The target is an RNA polymerase sigma-70 region 2 domain-containing protein from Micromonospora.

Target sequence: MPVSPVYVVPGPESANDLVKRVADRDRAAFGRLYRRLVRVVFIQVCEIVGRPSVAVAVTRAVFVEVWQLAPRCAVGQVDGLAWVAAIADRRAAERLREIDGPPRPSAPDTTSSSVAN

Starting nanobody, numbered sequentially rather than by an antibody scheme: DVQLVESGGGLVQPGGSLRLSCAASGDISRILRMGWYRQAPGKQRELVATIYSSGFIRYADSVKGRFTISRDNAKNTVYLQMNSLRPEDTAVYYCNAWKILRSGDIDDYWGQGTLVTVSS

Modelled complex:
Amino acid sequence: MPVSPVYVVPGPESANDLVKRVADRDRAAFGRLYRRLVRVVFIQVCEIVGRPSVAVAVTRAVFVEVWQLAPRCAVGQVDGLAWVAAIADRRAAERLREIDGPPRPSAPDTTSSSVAN
Amino acid sequence: DVQLVESGGGLVQPGGSLRLSCAASGDISRILRMGWYRQAPGKQRELVATIYSSGFIRYADSVKGRFTISRDNAKNTVYLQMNSLRPEDTAVYYCNAWKILRSGDIDDYWGQGTLVTVSS
Repeated sequence: MPVSPVYVVPGPESANDLVKRVADRDRAAFGRLYRRLVRVVFIQVCEIVGRPSVAVAVTRAVFVEVWQLAPRCAVGQVDGLAWVAAIADRRAAERLREIDGPPRPSAPDTTSSSVAN
Repeated sequence: DVQLVESGGGLVQPGGSLRLSCAASGDISRILRMGWYRQAPGKQRELVATIYSSGFIRYADSVKGRFTISRDNAKNTVYLQMNSLRPEDTAVYYCNAWKILRSGDIDDYWGQGTLVTVSS
């Protein structure tokens, strides 16, 4: 409802304030938090997992978790930007372990000439 | 802002060891990653090792098994233990940090560098 005049004065809209609103299910606040952080989350995730398609999926999962867990975040004792970044680190590391960690299942199909052309 | 201070460089014989330190100070909240790059004369700066706030660690292939990166969170200091040094490791070693700004952008911070010379 805030149809401001033609200019926006950037107030101190902290990530903490946004997380508190997300905890109250404010979808517009979630959208603003997402737009503010999606690039840095993707860059961070890409550096960890190495593949852009994997990084897109992990980045999406990060923000799903942010939406789901915001009511449990101890905002005021934890920096909201650091909180989101910690989720990104953890999910990216978990996804990388899934790719690299478990013993690879036996590959039943031979890979000789997987480049069958 | 963030200041990074390296120490521990010097002259060492092949096969020797050195330990580099990088202490971060200033507004060190929201540092996402710290690490080491190196630049040999006439070459481009290259990644050596990084450590993320999650504890995930990445090494350049040329140093795997010989170098170990670690972090002391209480001191906001990152270490590079360099073992089995080779003349090819001779370079200026730079500490680097990524910080997320309030805007949501990433900012890079660099130390002044510390020279490591490996020669007989």

All structures and changes in binding described here are computed predictions, not laboratory measurements.

The first mutant is R102→Y, in the nanobody's CDR3, where the arginine makes a hydrogen bond through its backbone to the target's R36. Computed binding stays about the same, so the starting design remains the running best. The mutant cannot be placed on the target with confidence, which leaves the tyrosine's contacts unknown. A bond made by the main chain need not depend on the side chain, and that may explain the tolerance.

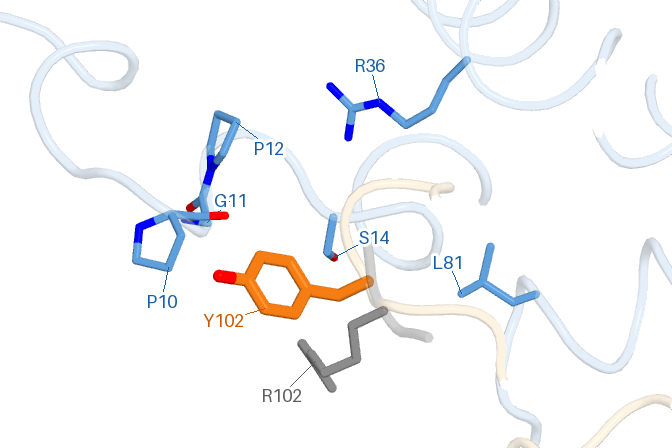
R102→Y beside target residues including S14, R36 and L81, with the old side chain in gray, the new one in orange and the target's residues in blue. Only one of the repeated predictions is pictured each time, with dashes for its possible hydrogen bonds; some don't hold up in repeat predictions, and the text doesn't count them.

Two residues along the same loop, G104→R replaces a glycine that only grazes the target's R36, L37 and V40. This mutant underperforms in silico and is dropped. Its binding geometry is uncertain, but a long, positively charged side chain may be unwelcome so close to the target's own R36 and R39.

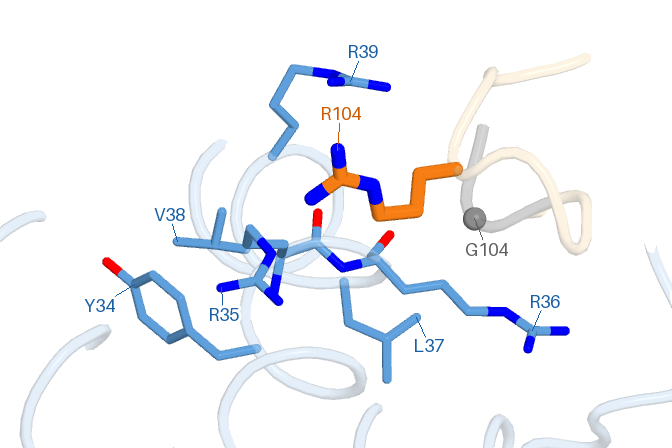
G104→R laid onto the earlier design's pose, with the target's Y34 through R39.

R30→M/R33→Y changes two CDR1 arginines at once. R30 lies against the target's D79 and L81 and forms a salt bridge with D79, while R33 forms one with the target's E47. The double mutant is predicted to bind more weakly. No reliable arrangement emerges for it. Neither new side chain is charged, so the loss of the salt bridges is a plausible cause, though the cost cannot be divided between the swaps.

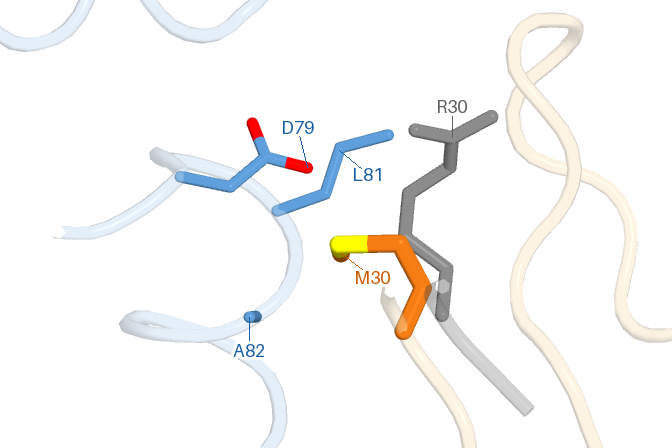
The R30→M swap, with the target's D79, L81 and A82.

R33→M alters only the arginine that pairs with the target's E47. The modelled interaction gets weaker, and R33 stays. Where the methionine would sit is unclear. It offers much of arginine's reach and flexibility but, like tyrosine, no charge, which suggests that the ion pair is what matters here.

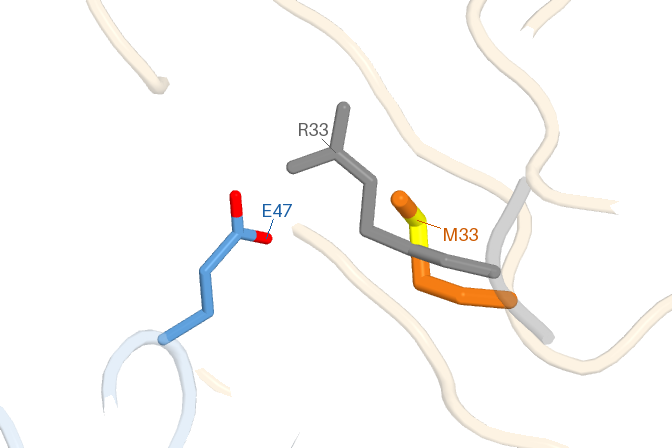
R33→M, with the target's E47.

In CDR2, S53→A/S54→N replaces two serines that meet the target's D89. S53 hydrogen-bonds to the aspartate, and S54 rests against it and bonds to it through the backbone. Computed binding goes down, so both serines are kept. The mutant's contacts cannot be read reliably. Alanine removes a hydroxyl and offers nothing in return, while asparagine may crowd a close contact, and either could be responsible.

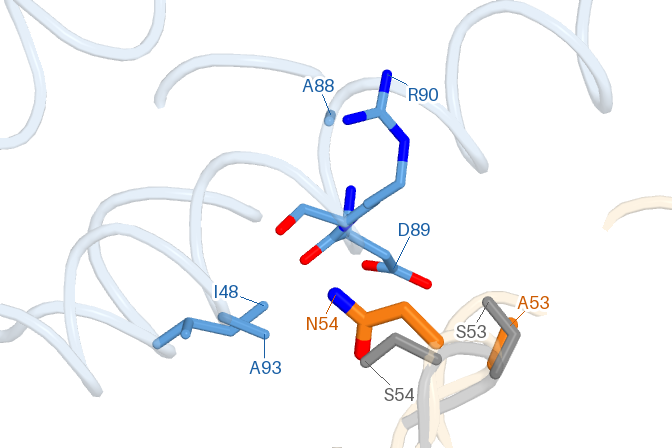
S53→A/S54→N laid onto the earlier design's pose, with the target's I48, A88, D89, R90 and A93.

Back in CDR3, L101→F enlarges a leucine that has only a glancing contact with the target's L81. The mutant underperforms the running best in silico and has no well-defined position on the target. So marginal a contact does not explain the loss. Perhaps the ring suits the loop's own conformation less well than leucine does.

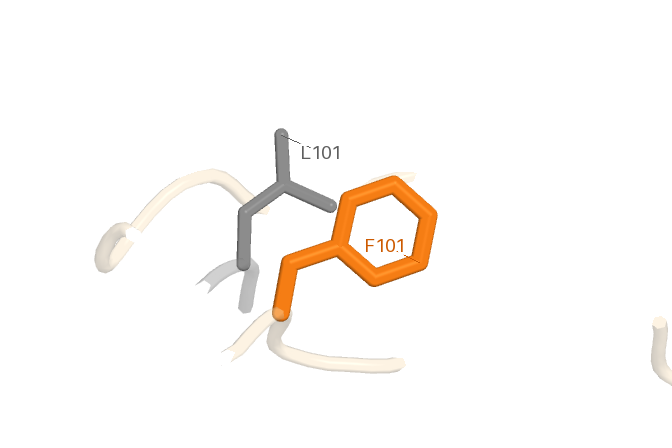
L101→F, with no target residue close enough to be drawn.

G104→Y puts an aromatic side chain on the glycine that skims the target's R36, L37 and V40. Predicted binding is essentially unchanged, and the starting design is still the running best. The placement is too uncertain to say what the ring touches. Since tyrosine is tolerated where arginine is not, size alone is unlikely to be the obstacle at this position.

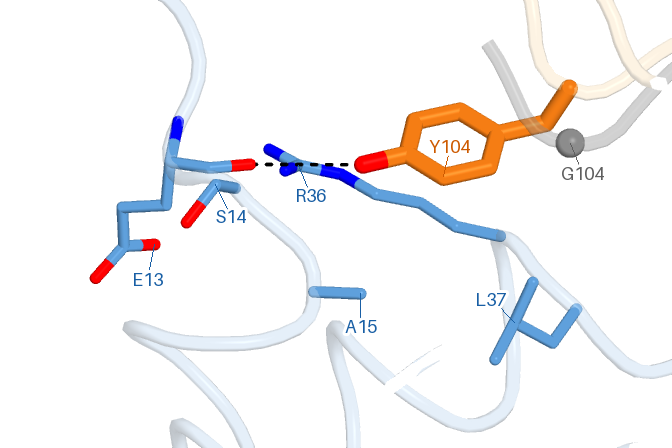
G104→Y, with the target's E13, S14, A15, R36 and L37.

F56→Y/I106→M makes conservative swaps at two hydrophobic contacts. F56, in CDR2, lies on the target's I48 and L96, and I106, in CDR3, sits against the target's V40. The pair is predicted to bind more tightly and becomes the running best. The partners are the same as before, with Y56 on I48 and L96 and M106 on V40, so the contacts give no obvious explanation. Tyrosine keeps the ring while adding a polar tip, and unbranched methionine may settle against the helix more easily than isoleucine. Neither swap is tested alone, so neither can be given the credit.

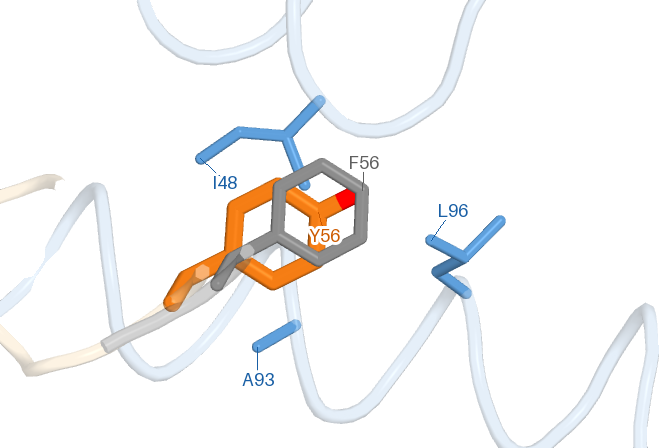
The F56→Y swap, with the target's I48, A93 and L96.

On this new background, I100→W/G104→K changes two CDR3 residues. I100 now leans on the target's L81, and G104 still only brushes the target's R36, L37 and V40. The modelled interaction is about as strong as before, and the swaps are not carried forward. W100 spreads across the target's L37, V40, V41, L81, V84 and A85, and K104 lies against its R36, while the nanobody's L32 loses contact with the target's A85. The tryptophan's broader hydrophobic contact may be offset by that loss, or by having a lysine next to an arginine.

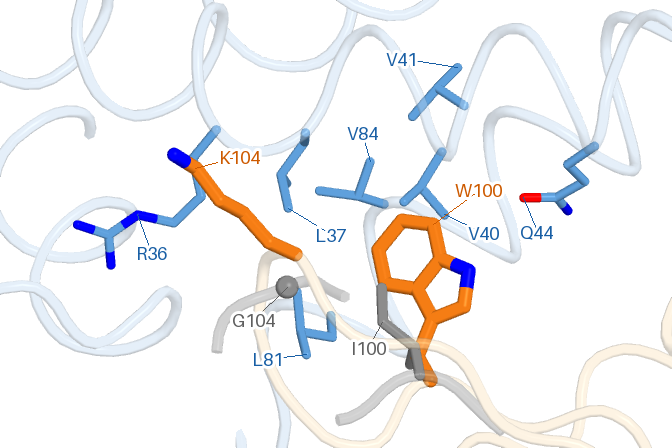
I100→W/G104→K, with the target's R36, L37, V40, V41, Q44, L81 and V84.

R102→K keeps the positive charge on a residue that, in the running best, scarcely reaches the target's R36 and L81. Computed binding holds level, and the arginine is retained. K102 makes a backbone hydrogen bond to the target's R36, as the arginine does in the starting design. This fits a position where the side chain contributes little.

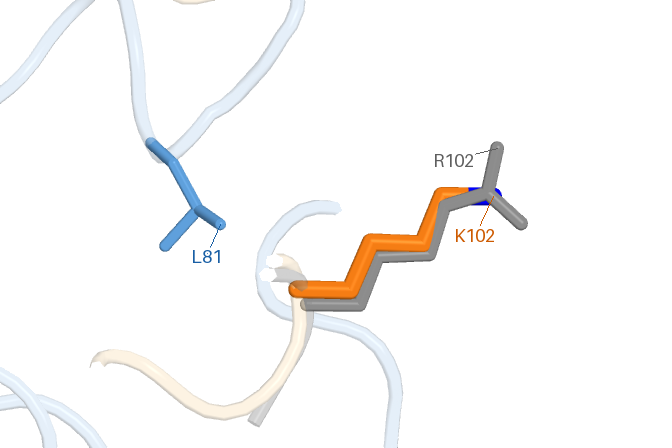
R102→K, with the target's L81.

R102→P takes the same lightly engaged arginine, removes its charge and constrains the backbone. There is no appreciable change in predicted binding, so the running best stands. The nanobody shifts on the target, and its L32 leaves the target's A85, but P102 makes the backbone hydrogen bond to the target's R36. Proline has no amide hydrogen, so its carbonyl is presumably the acceptor. With tyrosine, lysine and proline all tolerated, position 102 appears to need neither a charge nor a particular shape.

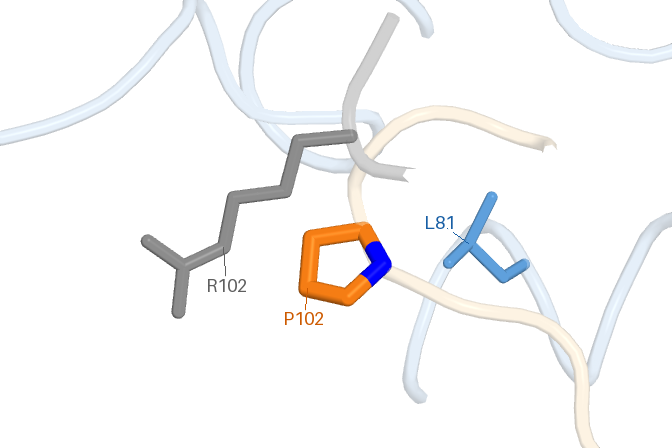
R102→P, with the target's L81.

L101→F is now tried with Y56 and M106 in place, the leucine still at the fringe of the target's L81. The modelled interaction gets weaker, as it does on the starting design. Again there is no dependable geometry to explain why. Seeing the loss on two backgrounds suggests a preference for leucine, possibly because it helps to shape CDR3.

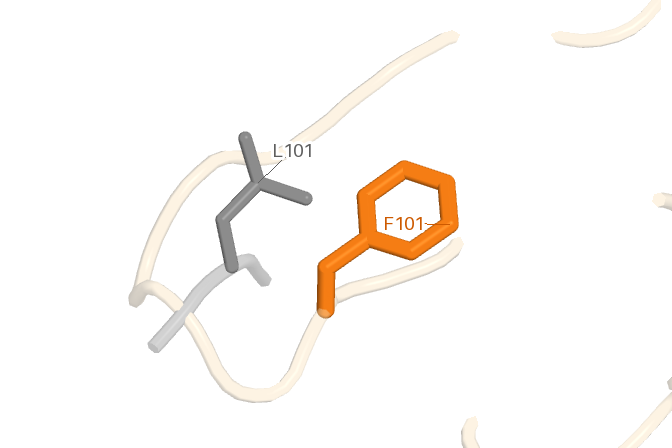
L101→F, with no target residue near enough to appear.

G104→K is made on its own, at the glycine lying just within reach of the target's R36, L37 and V40. Computed binding goes down sharply, and the swap is discarded. The complex is poorly defined, but lysine and arginine have now both been costly as single swaps here, consistent with repulsion by the target's R36 and R39. The same lysine comes at no net cost alongside I100→W, which implies that the tryptophan compensates for it in that pair.

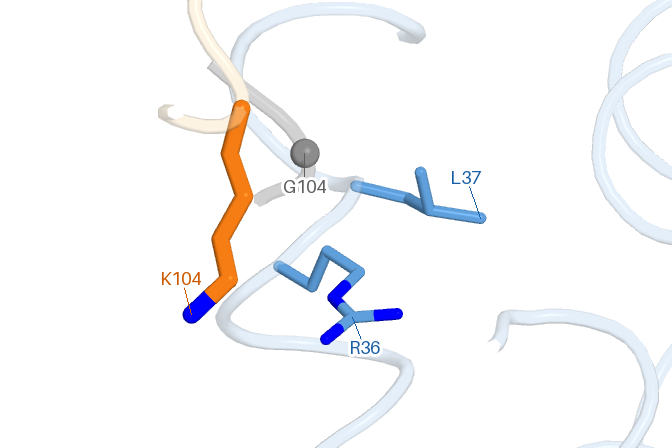
G104→K, with the target's R36 and L37.

In CDR1, R30→K exchanges one basic residue for another, where the arginine rests on the target's D79 and L81 and forms a salt bridge with D79. The mutant is predicted to bind far more weakly. Its contacts cannot be assigned with any certainty, but positive charge alone is apparently not enough. Arginine reaches farther than lysine, and its flat guanidinium group can offer a carboxylate two hydrogen bonds while lying against neighbouring residues.

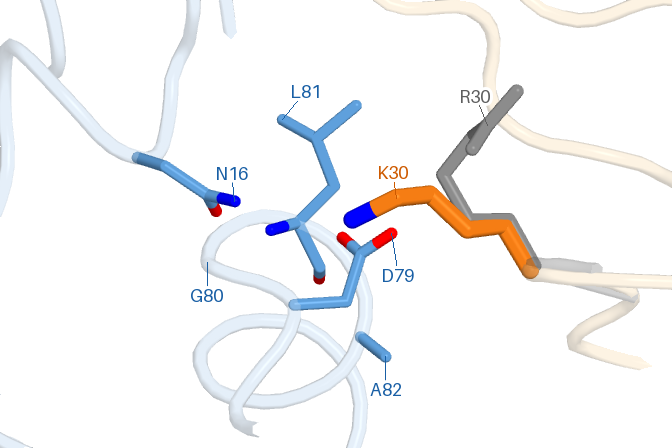
R30→K laid onto the earlier design's pose, with the target's N16, D79, G80, L81 and A82.

G104→Y is now tried with Y56 and M106 in place, the glycine still making only faint contact with the target's R36, L37 and V40. It outperforms the running best in silico by a wide margin and takes its place. Y104 nestles against the target's R36, L37 and L81, and its backbone hydrogen-bonds to the target's R39. Elsewhere, the nanobody's L32 moves from the target's A85 to Q44, its R33 and Y52 close up against the target's E47, and its Y56 loses contact with the target's I48.

The likely reason is that an uncharged ring covers nonpolar surface that glycine leaves open, without adding positive charge beside the target's arginines. The same swap makes no real difference to the starting design, so its benefit seems to depend on Y56, M106 or both.

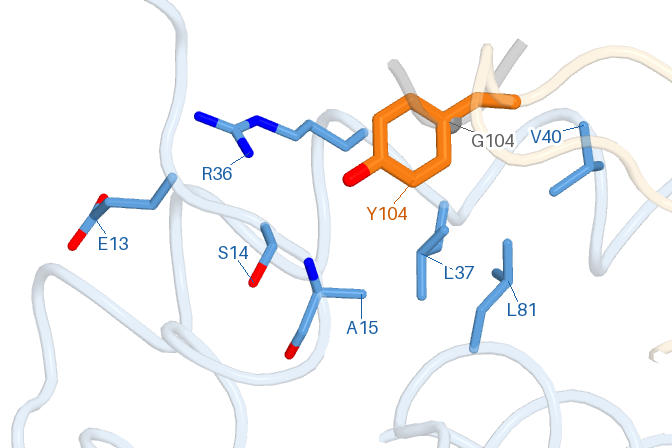
G104→Y, with the target's E13, S14, A15, R36, L37, V40 and L81.

With Y104 carried forward, R30→N shortens and neutralizes the CDR1 arginine, which now touches the target's A82 as well as D79 and L81 and keeps its salt bridge with D79. The modelled interaction gets much weaker, and no trustworthy placement is found. Asparagine cannot form the ion pair and probably cannot span the same surface. Together with the lysine result, this points to a need for both arginine's charge and its shape.

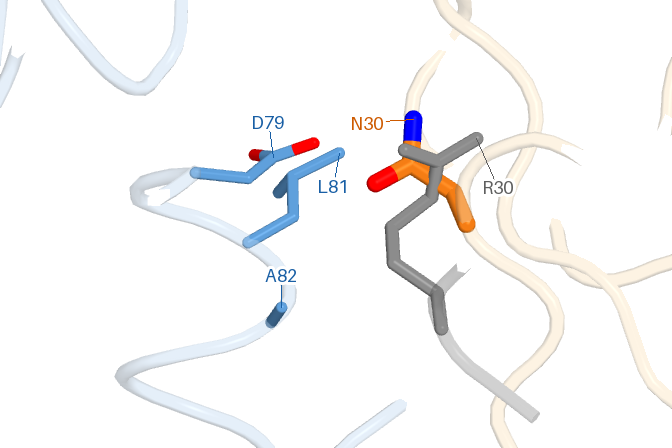
R30→N, with the target's D79, L81 and A82.

I51→L moves a methyl branch in a CDR2 residue that has no consistent contact with the target. The mutant underperforms heavily in silico, so I51 stays. Its binding mode is unresolved, and the contacts do not account for the result. This position usually faces into the body of a nanobody, so the isoleucine may help to hold the neighbouring CDR2 residues in place.

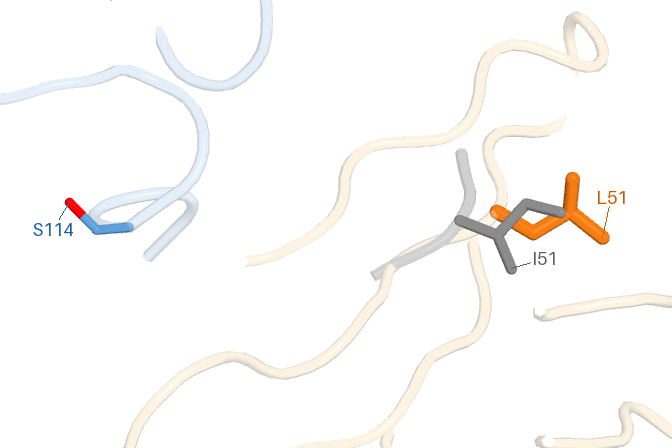
I51→L, with the target's S114.

S53→M replaces the CDR2 serine that hydrogen-bonds to the target's D89 with a longer, nonpolar residue. Computed binding goes up substantially, and this mutant becomes the running best. M53 lies along the target's A85, A86 and D89. The nanobody's S54 no longer presses against D89, though it still hydrogen-bonds to it, and its I100 comes away from the target's L81. The two small alanines probably leave a shallow hydrophobic patch on the helix, and covering it seems to be worth more than the serine's hydrogen bond. The alanine in S53→A/S54→N would give up that bond without the reach to cover the patch, although its own effect is never isolated.

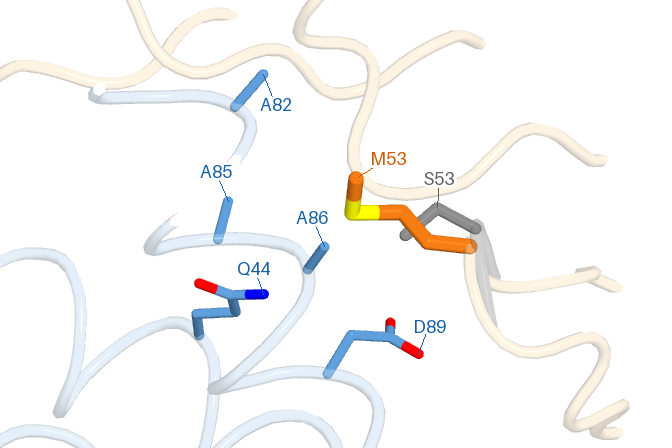
S53→M, with the target's Q44, A82, A85, A86 and D89.

The best design overall carries S53→M/F56→Y/G104→Y/I106→M. It is predicted to bind far more tightly than the starting nanobody, and its interface is modelled with confidence.

Final sequence: DVQLVESGGGLVQPGGSLRLSCAASGDISRILRMGWYRQAPGKQRELVATIYMSGYIRYADSVKGRFTISRDNAKNTVYLQMNSLRPEDTAVYYCNAWKILRSYDMDDYWGQGTLVTVSS

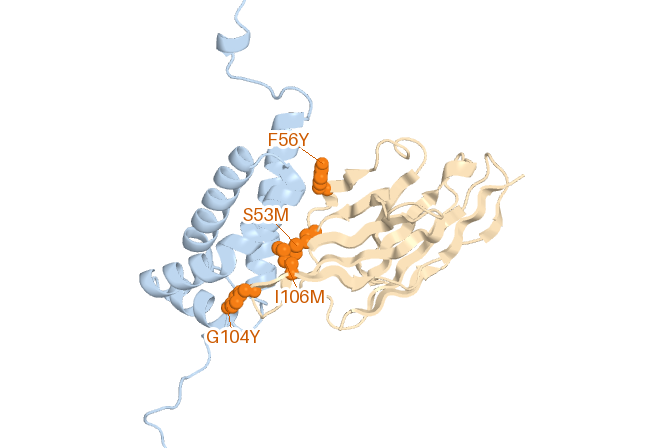
The whole final complex, with the target in pale blue, the nanobody in pale orange and the side chains that differ from the start as orange spheres.

Taken together, the predictions favor a binder that matches the target's charged residues with specific partners. The nanobody's R30 pairs with the target's D79 and its R33 with the target's E47, and every mutant that replaces either arginine underperforms in silico. In the final model, the nanobody's D105 also forms a salt bridge with the target's R39. Its Y52 and S54 hydrogen-bond to the target's E47 and D89, respectively, and its R58 to the backbone of the target's E47 and I48, though none of these binder positions is tested alone.

Around those polar contacts, the predictions favor uncharged side chains large enough to cover the target's helices. The clearest cases are methionine at binder position 53, over the target's A85 and A86, and tyrosine at 104, which lies against the target's R36, L37 and L81 and in the final model also hydrogen-bonds to the backbone of its A15. That tyrosine's benefit appears in the company of the nanobody's Y56, which ends up on the target's I48, A93 and L96, and M106, on the target's V40, I43 and Q44. The nanobody's L32, W98 and I100 add further cover along the target's helix from V40 to E47.

Binder position 102 accepts varied side chains with no predicted gain. What the predictions argue against is replacing R30, even with lysine, removing the charge at 33, adding a basic residue on its own at 104, and making the swaps I51→L or L101→F, which lower computed binding even though those residues have little or no contact with the target.